Side-chain replacements in a nanobody against an Azospirillum GntR domain

The starting design was a nanobody (VHH) of 113 residues, seated against a largely helical surface of a GntR C-terminal domain-containing protein from Azospirillum. All structures and effects on binding described here were computed, and none was tested by experiment.

Target sequence: MPPSEGPAPDPTVHDGLSAHDWLEAEILSGRLPPGSRIVLDALAERRSVTPSEMREAAIQLSNDGLAFLDAGASLRVAPVSLADLRDLTATRIVVEKEVLRSSILAADADWEARVRAAFGELTAVEALLGDNPRAHLDRWERCNGEFHGALVAACPLRRLMRFNRLLYKQHERYRRLVLVQRTTPRDVHAEHLALFEAAMARDVETACAVLEEHIARTVDMLANGIRDGSWFGAPAGLP

Starting nanobody: DVQLQASGGGSVQAGGSLRLSCVASQNASSKFLNGWYRQVPGSQRERVALIFYSKKIYAGSVEGRFTISRDNAKNSIYLQMNNLKPEDSAVYYCRASNLEIYWGQGTQVTVSS

Residues are numbered sequentially along each chain, without an antibody numbering scheme. In CDR1, Phe32 lay against the target's Arg186 and Asp187. In CDR2, Phe52 covered target Ala190, Glu191 and Ala194, Lys55 leaned on target Glu213, and Ile57 rested on target Ala209 and Val210. Framework Arg47 formed a salt bridge with the target's Asp203 and a hydrogen bond to its Thr206. In CDR3, Arg95 paired with target Glu197, Asn98 made a backbone hydrogen bond to target His189, Leu99 met target Glu126, Ala127 and His189, and Ile101 met target Leu193. Each mutant was compared with its parent, the best design up to that point.

The first mutant combined Phe32His, Tyr53Glu and Ser54Trp, and appeared in the model to impair binding. The nanobody shifted, and the large Trp54 spread over target Ala190, Glu191, Ala194 and Arg217, whereas serine had only grazed Glu213. However, His32 lost the phenylalanine's contacts, and Glu53 brought a negative charge close to target Asp187. That repulsion may have helped to outweigh the new packing. The starting design remained the parent.

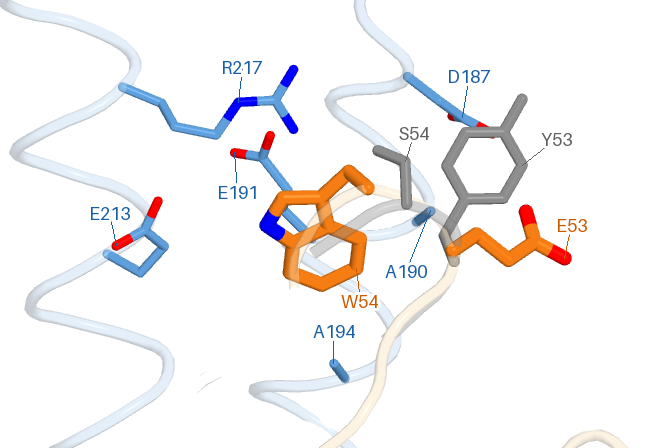
Ser54Trp and Tyr53Glu near target Asp187, Ala190, Glu191, Ala194 and Arg217, with the old binder overlaid on the new pose, old side chains in gray, new ones in orange and target residues in blue. Here and below, any dashes link polar atoms that lie close in one sampled model; only those that persist from model to model count as bonds in the text.

Computed against the parent, Phe32Val with Ser54Glu and Ile101Val was strongly negative for binding. No reliable pose emerged, so there were no new contacts to examine. Glu54 added an acid at a position bordering target Glu213, a plausible liability, but its effect could not be separated from those of the two valines.

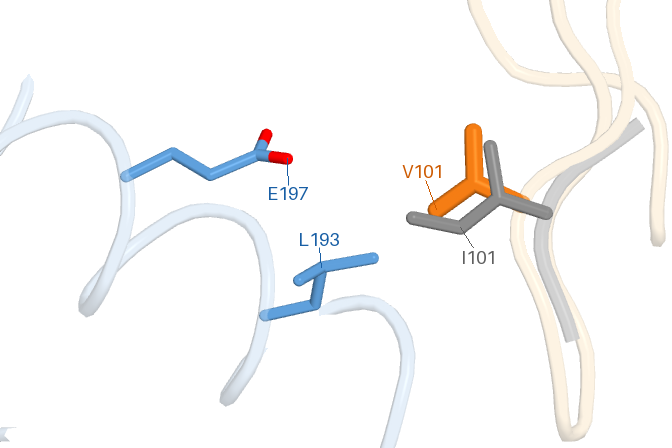
Ile101Val beside target Leu193 and Glu197, superposed on the parent's pose.

Introducing Phe32Leu, Tyr53Thr and Ile57Thr gave a steep decline in predicted binding, again without a dependable pose. Two aromatic rings were removed, and a polar threonine took the place of the isoleucine on target Ala209 and Val210. Loss of nonpolar contact was one possible cause.

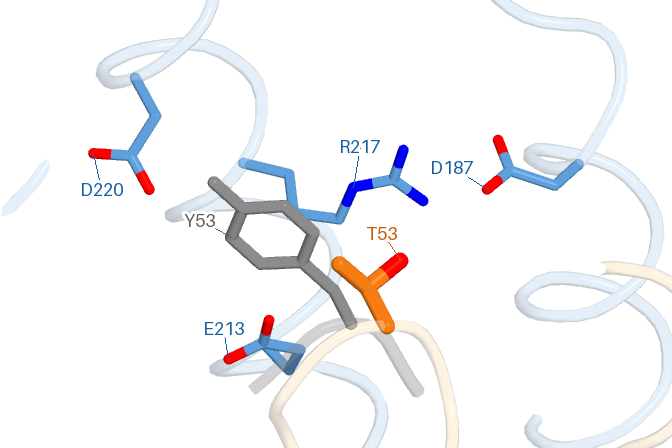
Tyr53Thr near target Asp187, Glu213, Arg217 and Asp220, superposed on the parent's pose.

When introduced together, Phe52Tyr, Lys55Arg and Asn98Ser were predicted to impair binding severely. The complex could not be modeled with confidence. Although each replacement was chemically conservative, tyrosine added a hydroxyl to a ring lying against the target's Ala190 and Ala194, where it may have lacked room or a partner.

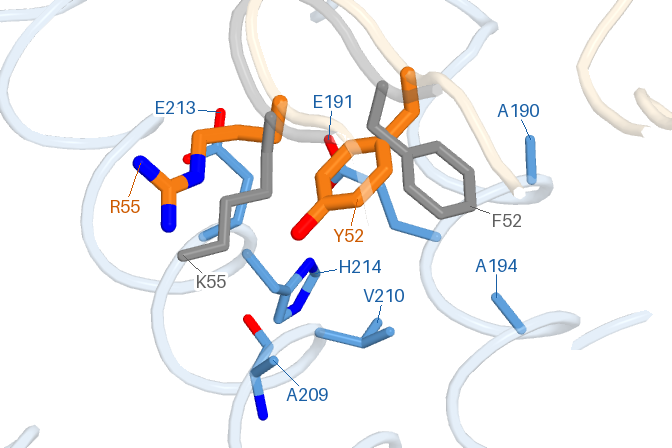
Phe52Tyr and Lys55Arg among target Ala190, Glu191, Ala194, Ala209, Val210 and Glu213, superposed on the parent's pose.

Phe52Gln alone appeared to weaken modeled binding greatly, leaving no credible pose. Here the loss could be assigned to one position. Alanines on a helix offer a low, nonpolar surface that a flat ring can cover, and a flexible, polar glutamine was probably a poor substitute. The parent was still unchanged.

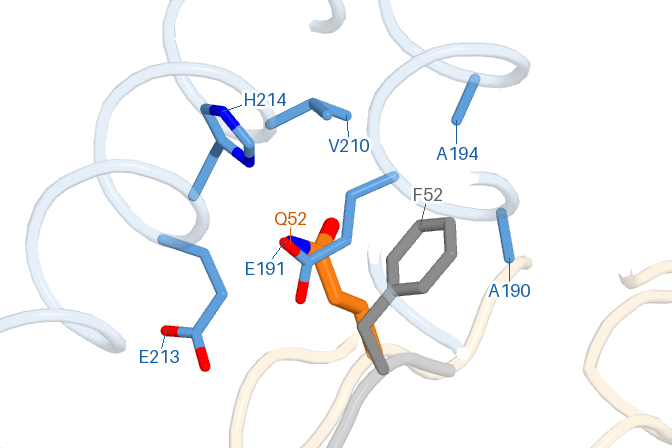
Phe52Gln near target Ala190, Glu191, Ala194, Val210 and His214, superposed on the parent's pose.

The computed effect of Phe32Val alone was positive for binding. Valine sat on target Ala190, away from the phenylalanine's former partners Arg186 and Asp187, and the nanobody settled into a different position. Its Leu33 reached target Ala194, Arg47 gained a salt bridge with target Glu205, and Phe52 took over target Val210 from Ile57. In this pose Tyr53 also made a hydrogen bond to target Glu191. The smaller side chain seemed to allow a better overall fit, which suggested that the second mutant had suffered from its other replacements or their combination. This mutant became the parent.

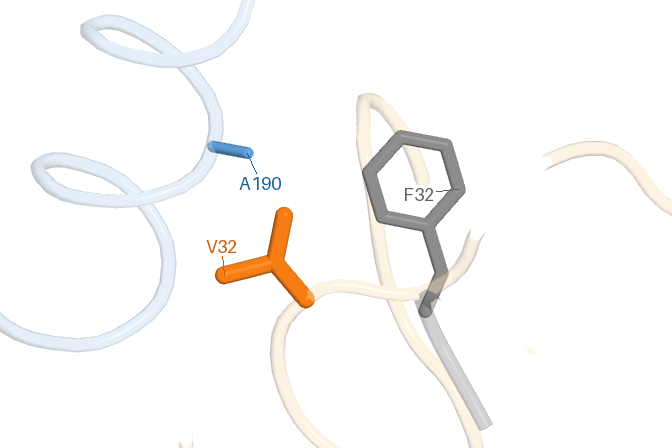
Phe32Val at target Ala190, with the old binder overlaid on the new pose.

Introducing Tyr53Lys, Tyr58Arg and Glu100Asp brought a large fall in predicted binding, and the pose became uncertain. The nanobody's Tyr58 and Glu100 had only brushed the target, whereas Tyr53 had lain against target Glu191 and Arg217 while hydrogen bonding to the former. Lysine could not reproduce that combination of ring and hydroxyl, making it the likeliest cause. The mutant was set aside.

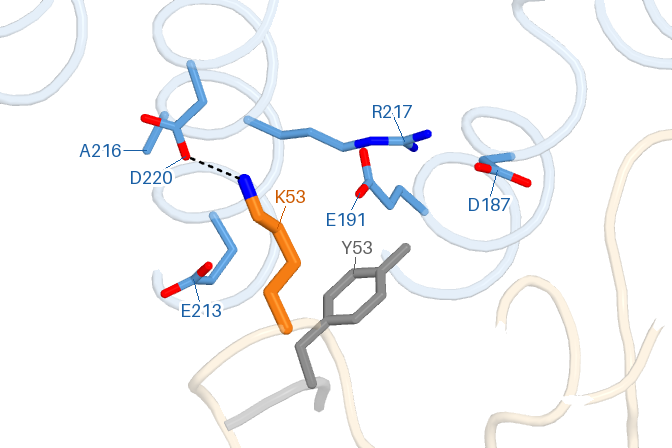
Tyr53Lys near target Asp187, Glu191, Glu213 and Arg217.

Placed in the same parent, Asn34Leu, Lys55Arg and Ser97Ile improved predicted binding. Arg55 kept the lysine's contact with target Ala209 and added a salt bridge to Glu212. Ile97 lay against target Leu193 and Ala194, a nonpolar patch that serine had scarcely reached. Position 34 made no lasting contact before or after. Nearby, Tyr53 gained contact with target Glu213, while Phe52 lost Ala194. Both the new ion pair and the added packing were plausible contributors, and all three replacements were carried forward.

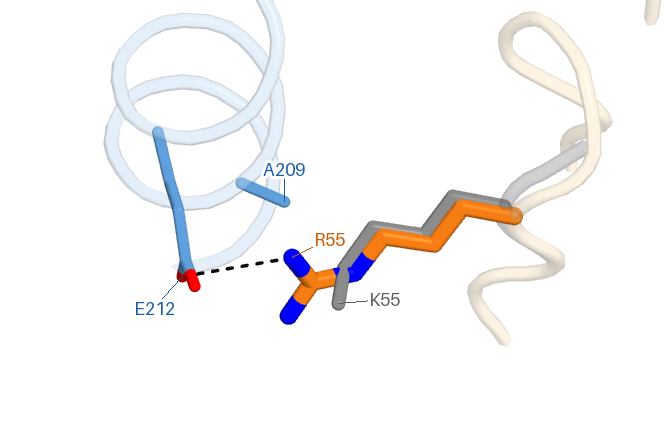
Lys55Arg beside target Ala209 and Glu212.

The combination of Tyr53Arg, Arg55Ser and Ile101Glu appeared far weaker in the prediction, with no trustworthy pose. It removed the tyrosine and the arginine that paired with target Glu212, and put an acid where isoleucine had touched target Leu193 and Glu197. Any of these could have been costly.

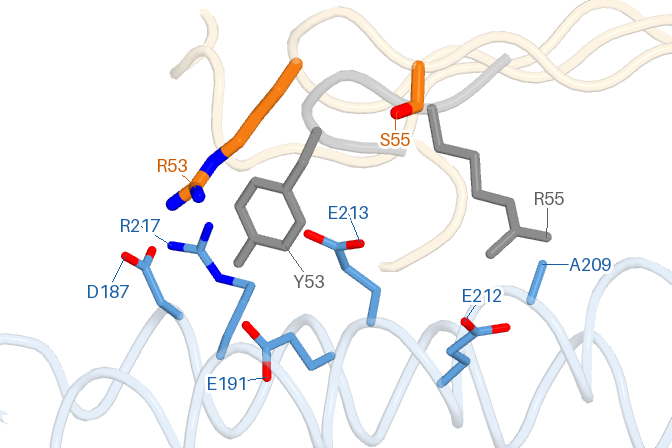
Tyr53Arg and Arg55Ser near target Glu191, Ala209, Glu212, Glu213 and Arg217, superposed on the parent's pose.

Computed against the same parent, Tyr53Arg with Arg55Gly and Ile57Leu was strongly negative for binding. This time the contacts could be inspected. Arg53 made a backbone hydrogen bond to target Glu213, but lost the bond to Glu191 and lay close to the like charge of Arg217. Gly55 gave up both target Ala209 and the Glu212 salt bridge. Leu57 touched only target Glu205, where isoleucine had also reached Thr206 and Ala209. CDR2 thus lost interactions at all three positions, and the parent was retained.

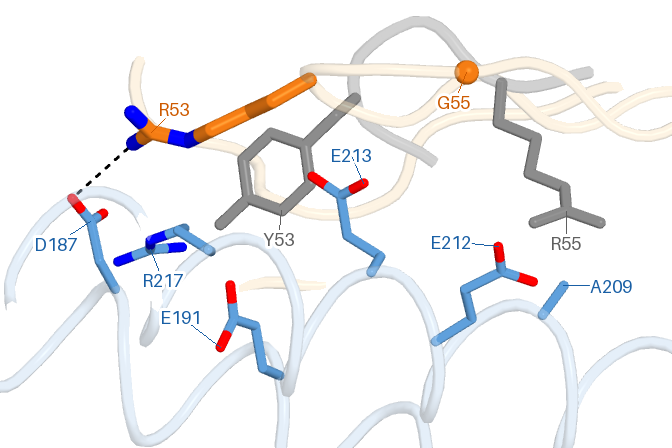
Tyr53Arg and Arg55Gly near target Glu191, Ala209, Glu212, Glu213 and Arg217.

Introducing Arg95Lys, Leu99Ser and Ile101Val yielded an improvement in predicted binding. Lys95 preserved the salt bridge with target Glu197, and Val101 still met target Leu193 and Glu197. Ser99 only skimmed the surface, whereas leucine had rested on target Arg186 and His189. Phe52 regained target Ala194 as Tyr53 lost Glu213. These contacts did not clearly explain the gain. The mutant became the new parent.

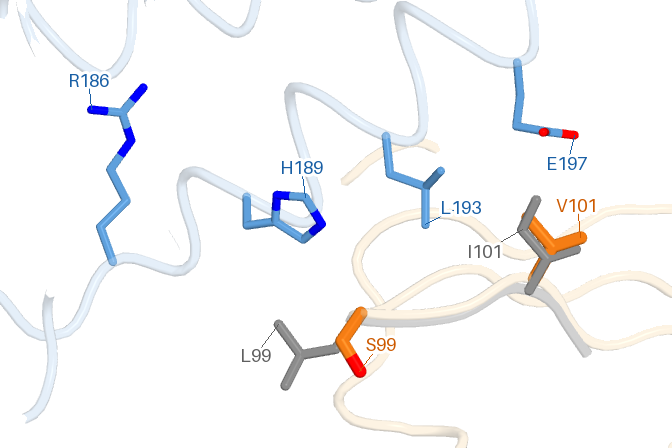
Ile101Val and Leu99Ser near target Arg186, His189, Leu193 and Glu197.

When introduced alone, Glu100Lys had essentially no predicted effect on binding. Both side chains made only glancing contact with target Leu193. Even near so acidic a surface, reversing a charge evidently mattered little at a position with no charged partner. The parent was kept.

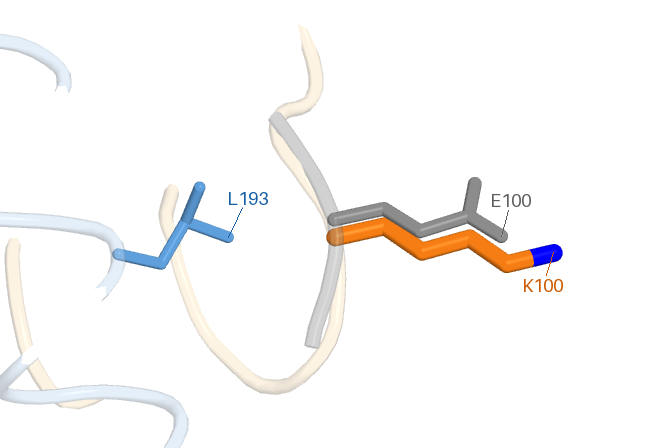
Glu100Lys beside target Leu193.

Leu33Ser, Tyr53Arg and Asn98Ser together appeared to impair modeled binding severely, and no convincing pose was found. The nanobody's Leu33 and Asn98 had been only marginal contacts in the parent. Suspicion therefore fell again on the loss of Tyr53 and its hydrogen bond to target Glu191, although the other replacements could have altered the loops.

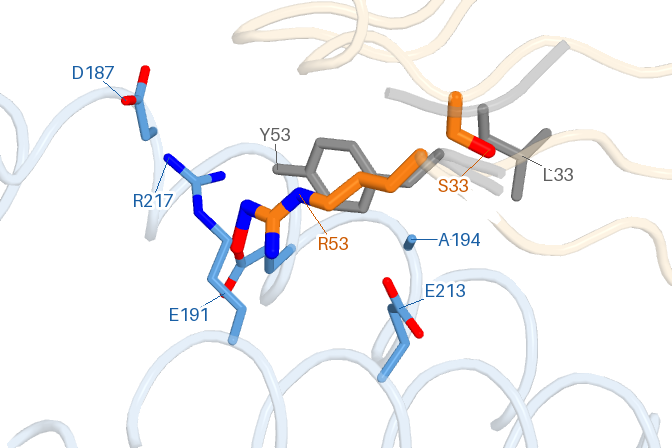
Tyr53Arg and Leu33Ser near target Glu191, Ala194, Glu213 and Arg217.

Computed against the parent, Val32Ala with Tyr58Leu and Glu100Asp was about neutral for binding. Alanine still rested on target Ala190, while Leu58 and Asp100 remained at the fringe, near target Glu205 and Leu193 respectively. The tolerance of Asp100 here further implicated the other replacements in the seventh mutant. These changes were not carried forward.

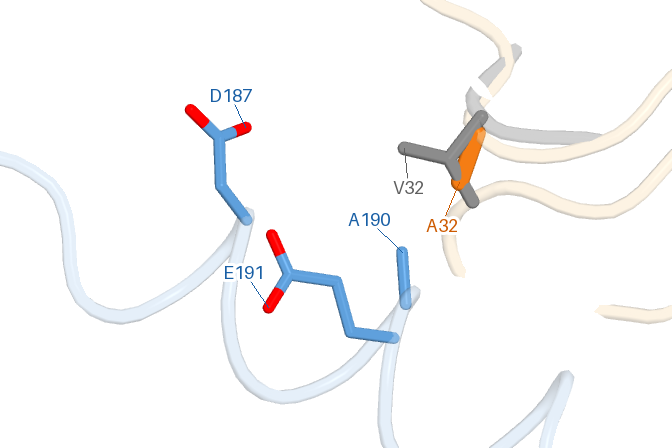
Val32Ala near target Asp187, Ala190 and Glu191.

The best design was therefore the eleventh mutant, which carried Phe32Val, Asn34Leu, Lys55Arg, Arg95Lys, Ser97Ile, Leu99Ser and Ile101Val. It was predicted to bind far better than the starting design, with a confidently modeled interface.

Final nanobody: DVQLQASGGGSVQAGGSLRLSCVASQNASSKVLLGWYRQVPGSQRERVALIFYSRKIYAGSVEGRFTISRDNAKNSIYLQMNNLKPEDSAVYYCKAINSEVYWGQGTQVTVSS

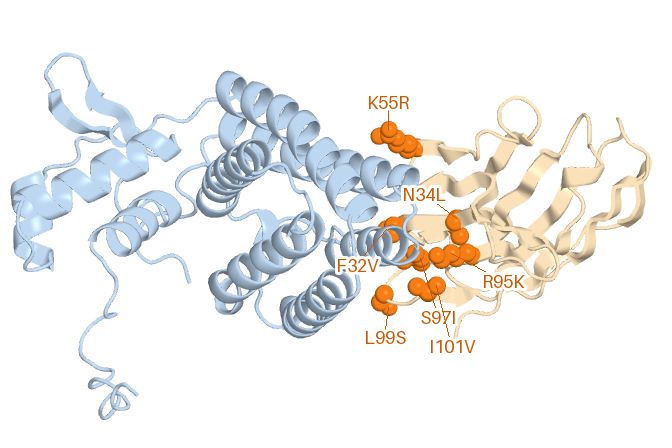
The final complex, with the target in pale blue, the nanobody in pale orange and side chains that differ from the start as orange spheres.

Overall, the predictions favored nonpolar side chains over the target's alanines, Leu193 and Val210, with positive charges paired to the surrounding acids. In the nanobody, Phe52 covered target Ala194 and Val210, Ile57 met Ala209, and Ile97 and Val101 shared Leu193. A small residue at position 32, valine or alanine, suited target Ala190. Tyr53 supplied a ring against target Arg217 and a hydrogen bond to Glu191; every mutant that replaced it fared worse, although it was never replaced alone. Arg47 paired with target Asp203 and Glu205, Arg55 with Glu212 despite the target's nearby Lys97, and lysine or arginine at position 95 with Glu197. The models argued against a polar replacement for Phe52 and the bulky phenylalanine at position 32 and, less directly, against a charge at position 53, an acid at 101 or the loss of the basic side chain at 55. Peripheral positions 58 and 100 appeared to leave more freedom.